# Reading a Nanobody Interface, Mutation by Mutation

The target is a ribosomal RNA adenine methylase transferase N-terminal domain-containing protein from Gammaproteobacteria.

Target sequence: MSTVPQHRARKRFGQNFLRDLGIISRIVRAVGPRSADRLVEIGPGQGALTEPLLEAAGHLEVIELDRDLIPGLRVQFFNYPDFVIHEGDALKFDFAALKGDGPALRVVGNLPYNISTPLIIHLLAAGSAIEDMHFMLQKKSLNA

Starting nanobody, numbered sequentially along the chain: EVQLVESGGGLVQAGGSLRLSCVASGITISDNVMAWYRQPPGNERDWVATIFKSITDYADSVKGRFTVSRDNAKNTLYLQMNSLEPEDTATYYCWDYQNSIWGQGTLVTVSS

All structures here are computed, and the effect of each mutation is inferred from the predicted interface rather than measured.

## 1. Position 100

What happens if the nanobody's serine 100, in CDR3, changes to histidine? Predicted binding is reduced. Ser100 packs against the target's His7 and hydrogen-bonds to Gln46, in a target loop. With histidine the pose shifts, and the new ring only grazes Gln46 and Leu69. The likely cost is giving up those contacts for so little in return, and the starting design remains the baseline.

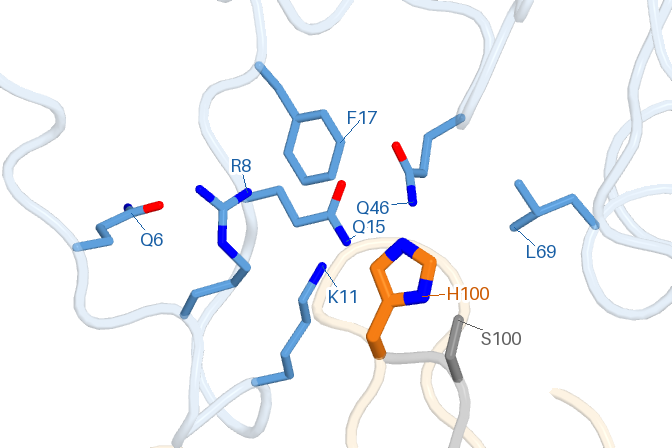
Serine 100 to histidine near the target's Gln46 and Leu69, with the old side chain in gray, the new one in orange and target residues in blue. Here and below, any dashes link polar atoms that lie close in one sampled model; a bond that most other predictions lack is treated as absent in the text.

## 2. Position 57

What about aspartate 57 to asparagine, in CDR2? Predicted affinity falls sharply. Asp57 forms a salt bridge with Arg74, on a target helix. Asparagine has nearly the same shape but no charge, and the variant cannot be placed on the target with confidence. Since so little else changes, the charge pairing appears to be an anchor. Asp57 stays.

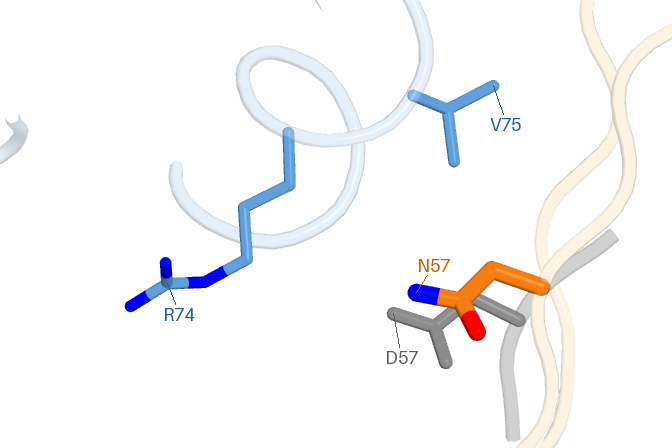
Aspartate 57 to asparagine, beside the target's Arg74 and Val75.

## 3. Positions 52, 55 and 100

How does the nanobody fare with phenylalanine 52 to methionine, isoleucine 55 to tyrosine and serine 100 to valine? It underperforms badly in silico. In the baseline's CDR2, Phe52 lies against the target's Val75 and Gln76, while Ile55 meets Val75 and Phe78. The variant reshapes this largely hydrophobic contact and also removes the hydroxyl at position 100. No reliable pose emerges, and we cannot tell which mutation is responsible. None is kept.

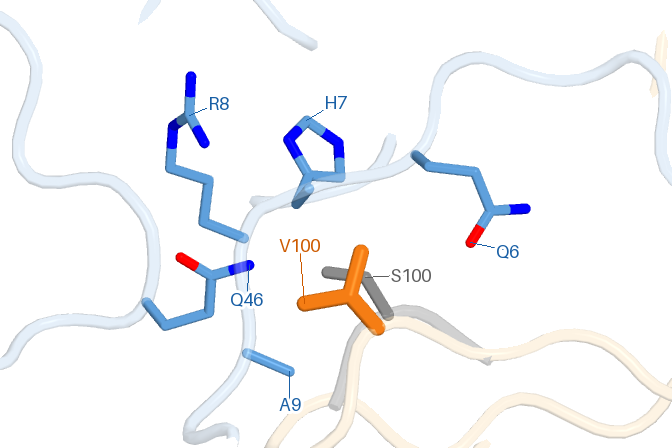
Serine 100 to valine, with the variant laid onto the baseline pose near the target's His7 and Gln46.

## 4. Position 99

What does asparagine 99 to tyrosine do in CDR3? The modelled interface deteriorates. Asn99 only brushes the target's Arg10, and tyrosine makes similarly faint contact with Gln15 and Asn16. The large ring finds no real packing, but these marginal contacts do not explain the decline. The baseline is retained.

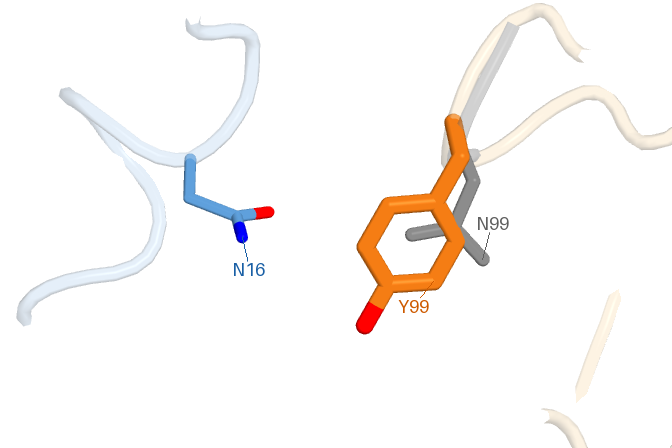
Asparagine 99 to tyrosine near the target's Asn16, with the old binder laid onto the new pose.

## 5. Position 99

And if asparagine 99 goes to arginine instead? Predicted binding is essentially unchanged. The faint contact with the target's Arg10 disappears, and arginine finds no lasting partner. This suggests that position 99 contributes little directly, although tyrosine shows that it cannot take just anything. Asn99 stays.

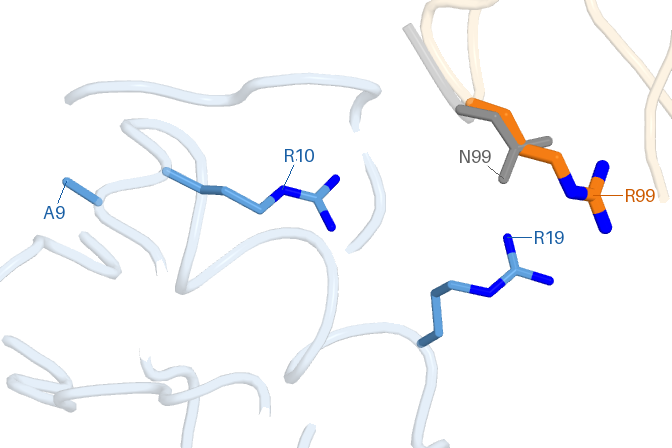
Asparagine 99 to arginine, with the target's Ala9, Arg10 and Arg19.

## 6. Positions 52 and 100

What follows from phenylalanine 52 to methionine together with serine 100 to asparagine? The pair is expected to reduce affinity. A flexible chain replaces the flat ring against the target's Val75 and Gln76, and a larger amide replaces the serine that bonds to Gln46. The resulting pose is too uncertain to read contacts from. Met52 also appeared in variant 3, but it is never tested alone, so its part is unresolved. Both mutations are dropped.

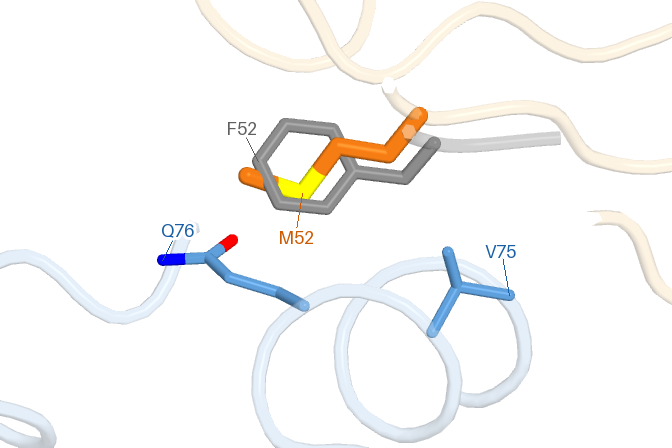
Phenylalanine 52 to methionine, beside the target's Val75 and Gln76.

## 7. Position 97

What is the effect of tyrosine 97 to phenylalanine, in CDR3? Predicted binding is improved. Tyr97 hydrogen-bonds to the backbone of the target's Gly45 and Leu69, and packs against Gln46, Leu69 and Gly72. Without the hydroxyl those bonds are gone and the pose shifts. Phe97 keeps the packing, extends it to Leu73, and uses its own backbone to bond with Gln46.

A buried hydroxyl must repay the cost of leaving water, and this leucine-lined spot between loop and helix seems to suit a plain hydrophobic ring better. The Phe97 variant becomes the baseline.

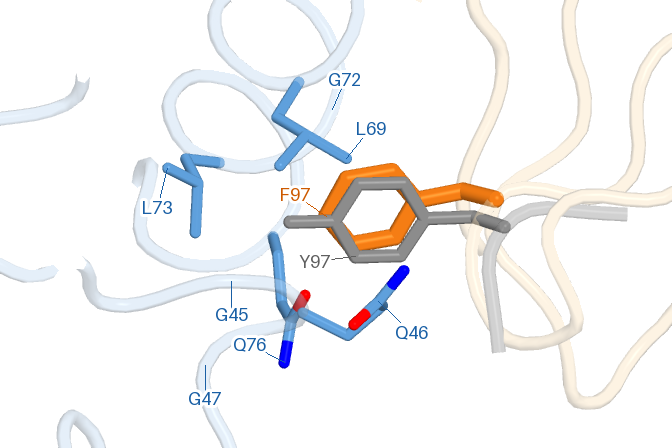
Tyrosine 97 to phenylalanine, among the target's Gly45, Gln46, Leu69, Gly72 and Leu73.

## 8. Position 98

Next door, what does glutamine 98 to asparagine do? The variant performs about as well as the baseline in silico. Gln98 lightly touches the target's Gln46 and Gln76, whereas the shorter amide brushes only Gln46. Elsewhere, the nanobody's Phe52 loses its packing against Val75. Neither difference seems to matter much here, and the baseline keeps Gln98.

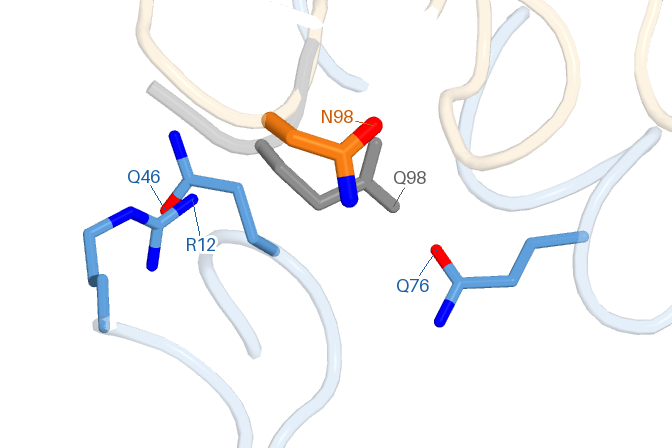
Glutamine 98 to asparagine, with the target's Arg12, Gln46 and Gln76.

## 9. Positions 50, 97 and 98

What if threonine 50 to phenylalanine is combined with phenylalanine 97 to histidine and glutamine 98 to aspartate? Predicted affinity drops steeply, and no dependable pose is found. Thr50, in CDR2, rests on the target's Val75, where a large ring may not fit. Histidine brings polarity to the position that packs against Leu69 and Leu73, and aspartate adds a charge beside it. Any of these could contribute, and the baseline stands.

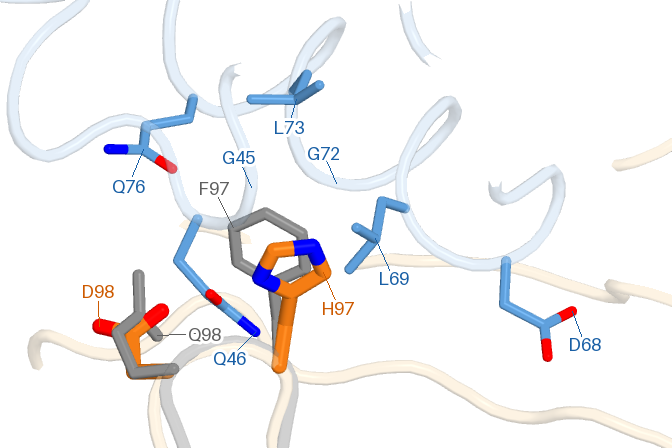
Phenylalanine 97 to histidine and glutamine 98 to aspartate, laid onto the baseline pose near the target's Gln46, Leu69 and Leu73.

## 10. Position 101

How does isoleucine 101 to threonine, in CDR3, compare? The modelled interface holds about level. Ile101 only skims the target's Arg8, and the smaller, more polar threonine makes no consistent contact. A residue this peripheral probably has little to lose. Ile101 is retained.

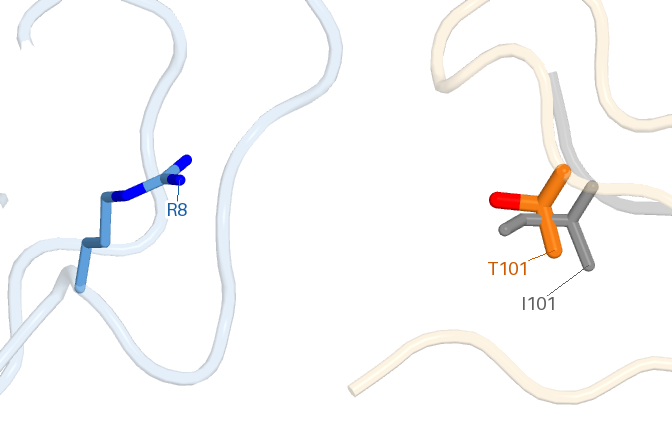
Isoleucine 101 to threonine, near the target's Arg8.

## 11. Positions 33 and 52

What comes of valine 33 to isoleucine, in CDR1, along with phenylalanine 52 to tyrosine? Predicted affinity rises. Val33 packs against the target's Gly72 and Gln76, and isoleucine, one carbon larger, also reaches Val75. Tyr52 covers Val75 and Gln76 just as phenylalanine did. In the nanobody's framework, the backbone of Arg45 gains a hydrogen bond to the target's Arg67, and Trp102 now packs against Asp68.

A snugger fit along the helix is a plausible explanation, but neither mutation can be credited alone. Both enter the baseline.

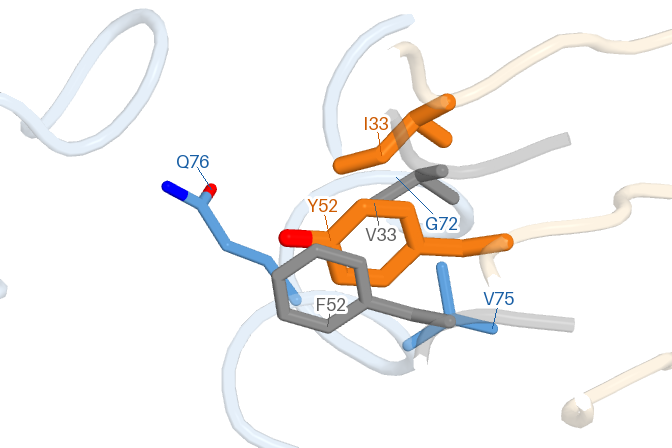
Valine 33 to isoleucine and phenylalanine 52 to tyrosine, against the target's Gly72, Val75 and Gln76.

## 12. Positions 33 and 52

Now what about isoleucine 33 to tryptophan with tyrosine 52 to isoleucine? The modelled interface deteriorates severely, leaving no trustworthy pose. Ile33 already sits against the target's Gly72, Val75 and Gln76, so tryptophan's double ring may crowd the helix. Meanwhile, a shorter, branched side chain at 52 may meet Val75 poorly. These effects cannot be separated, and Ile33 and Tyr52 remain.

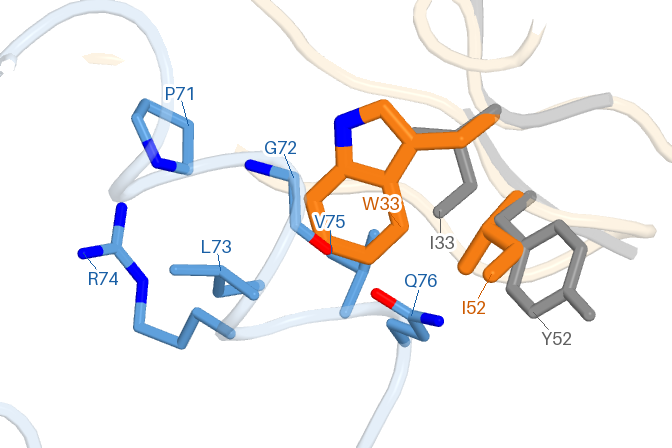
Isoleucine 33 to tryptophan and tyrosine 52 to isoleucine, laid onto the baseline pose beside the target's Gly72, Val75 and Gln76.

## 13. Positions 52, 98 and 100

What results from tyrosine 52 to lysine, glutamine 98 to asparagine and serine 100 to leucine? This variant outperforms the baseline in silico. The pose shifts, and Lys52 keeps the packing on the target's Val75, presumably through its hydrocarbon stem, while giving up Gln76. Where Gln98 only grazed Gln15 and Gln46, the backbone of Asn98 hydrogen-bonds to Gln46. Leu100 packs against that same glutamine in place of serine's hydrogen bond.

There are losses too: the nanobody's Ile33 leaves Gly72 and Val75, and its Trp95 leaves Asp68. A better fit around Gln46 may outweigh them. Asn98 alone made little difference on an earlier baseline, and no variant isolates the source of this gain. All three mutations are carried forward.

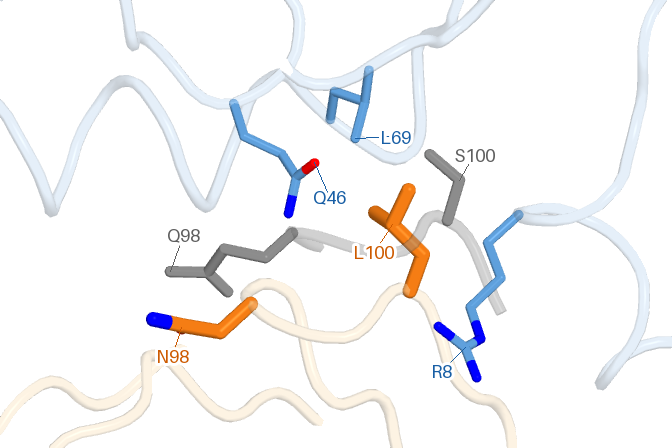
Serine 100 to leucine and glutamine 98 to asparagine, with the target's Arg8, Gln46 and Leu69.

## 14. Position 100

What happens on changing leucine 100 to phenylalanine? Predicted affinity falls. Leucine packs against the target's Gln46, while phenylalanine packs against both Gln46 and Leu69, so the contacts alone do not account for the result. Histidine also fared poorly here, which hints that a rigid ring is an awkward fit. Leu100 stays.

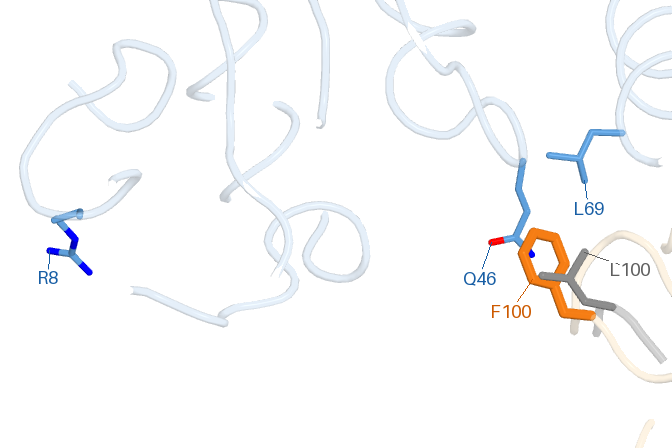
Leucine 100 to phenylalanine, near the target's Arg8, Gln46 and Leu69.

## 15. Positions 97 and 98

How do phenylalanine 97 to arginine and asparagine 98 to methionine fare together? They are expected to reduce affinity greatly, and the complex can no longer be modelled confidently. In the baseline, both positions bond through their backbones to the target's Gln46, and Phe97 nestles against Leu69, Gly72 and Leu73. Putting a charge among those leucines is probably costly, though methionine may share the blame. Neither is adopted.

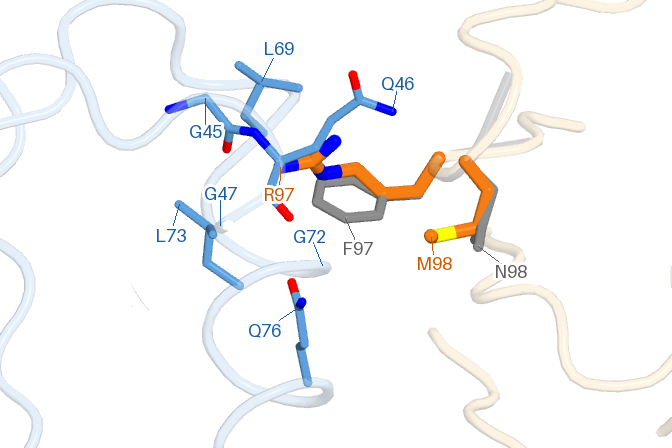
Phenylalanine 97 to arginine and asparagine 98 to methionine, laid onto the baseline pose near the target's Gln46, Leu69 and Leu73.

## 16. Positions 50 and 55

What do threonine 50 to asparagine and isoleucine 55 to methionine do in CDR2? Predicted binding is reduced. Asn50 keeps threonine's contact with the target's Val75, and adds packing on Pro71 and a hydrogen bond to its backbone. Met55 meets Val75 and Phe78, just as isoleucine did. The contacts offer no clear reason for the decline, though burying an amide and restraining a flexible methionine can both carry costs. The baseline is kept.

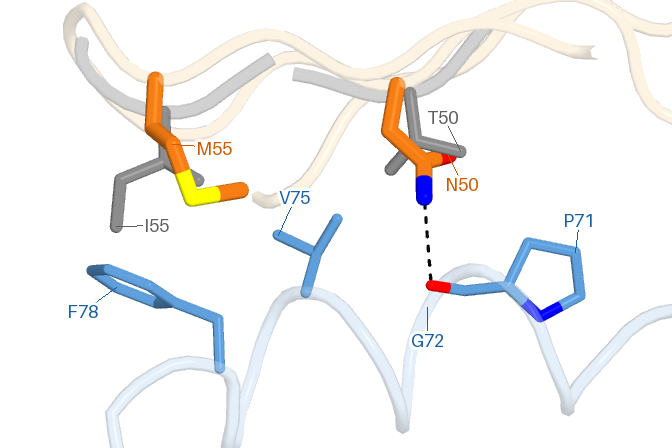
Threonine 50 to asparagine and isoleucine 55 to methionine, with the target's Pro71, Val75 and Phe78.

## What this target wants

The best design overall is variant 13, with a confidently modelled interface and far better predicted binding than the start. Relative to the starting nanobody, it carries valine 33 to isoleucine, phenylalanine 52 to lysine, tyrosine 97 to phenylalanine, glutamine 98 to asparagine and serine 100 to leucine.

Final sequence: EVQLVESGGGLVQAGGSLRLSCVASGITISDNIMAWYRQPPGNERDWVATIKKSITDYADSVKGRFTVSRDNAKNTLYLQMNSLEPEDTATYYCWDFNNLIWGQGTLVTVSS

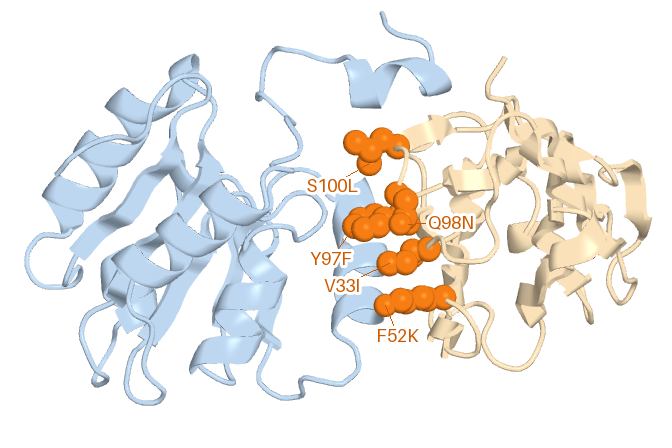
The whole final complex, with the target in pale blue, the nanobody in pale orange and the side chains that differ from the start as orange spheres.

The predictions favor a binder that covers the target's helical surface from Arg67 to Gln76 and holds the nearby Gln46 loop. The clearest preferences, each isolated by a single mutation, are a hydrophobic ring without a hydroxyl at nanobody position 97, against Leu69 and Leu73, and a negative charge at 57, opposite Arg74. Around the target's Gln46, the favored arrangement is backbone hydrogen bonding from Phe97 and Asn98, with aliphatic packing from Leu100.

Moderately sized side chains suit the rest of the helix: the nanobody's Ile33 against Gln76, and Thr50 and Ile55 against Val75. Position 52 also packs on Val75, and can do so with an aromatic ring or lysine. The framework, never mutated here, completes the modelled interface. Its Glu44 and Arg45 form salt bridges with the target's Arg67 and Asp68, its Tyr37 and Trp102 also contact Asp68, and its Trp47 rests on Pro71.

The predictions argue against neutralizing Asp57, and against tyrosine at 99 or a ring at 100. Less certainly, because these came in combinations, they discourage polar or charged replacements for Phe97 and bulky aromatics at 33, 50 or 55.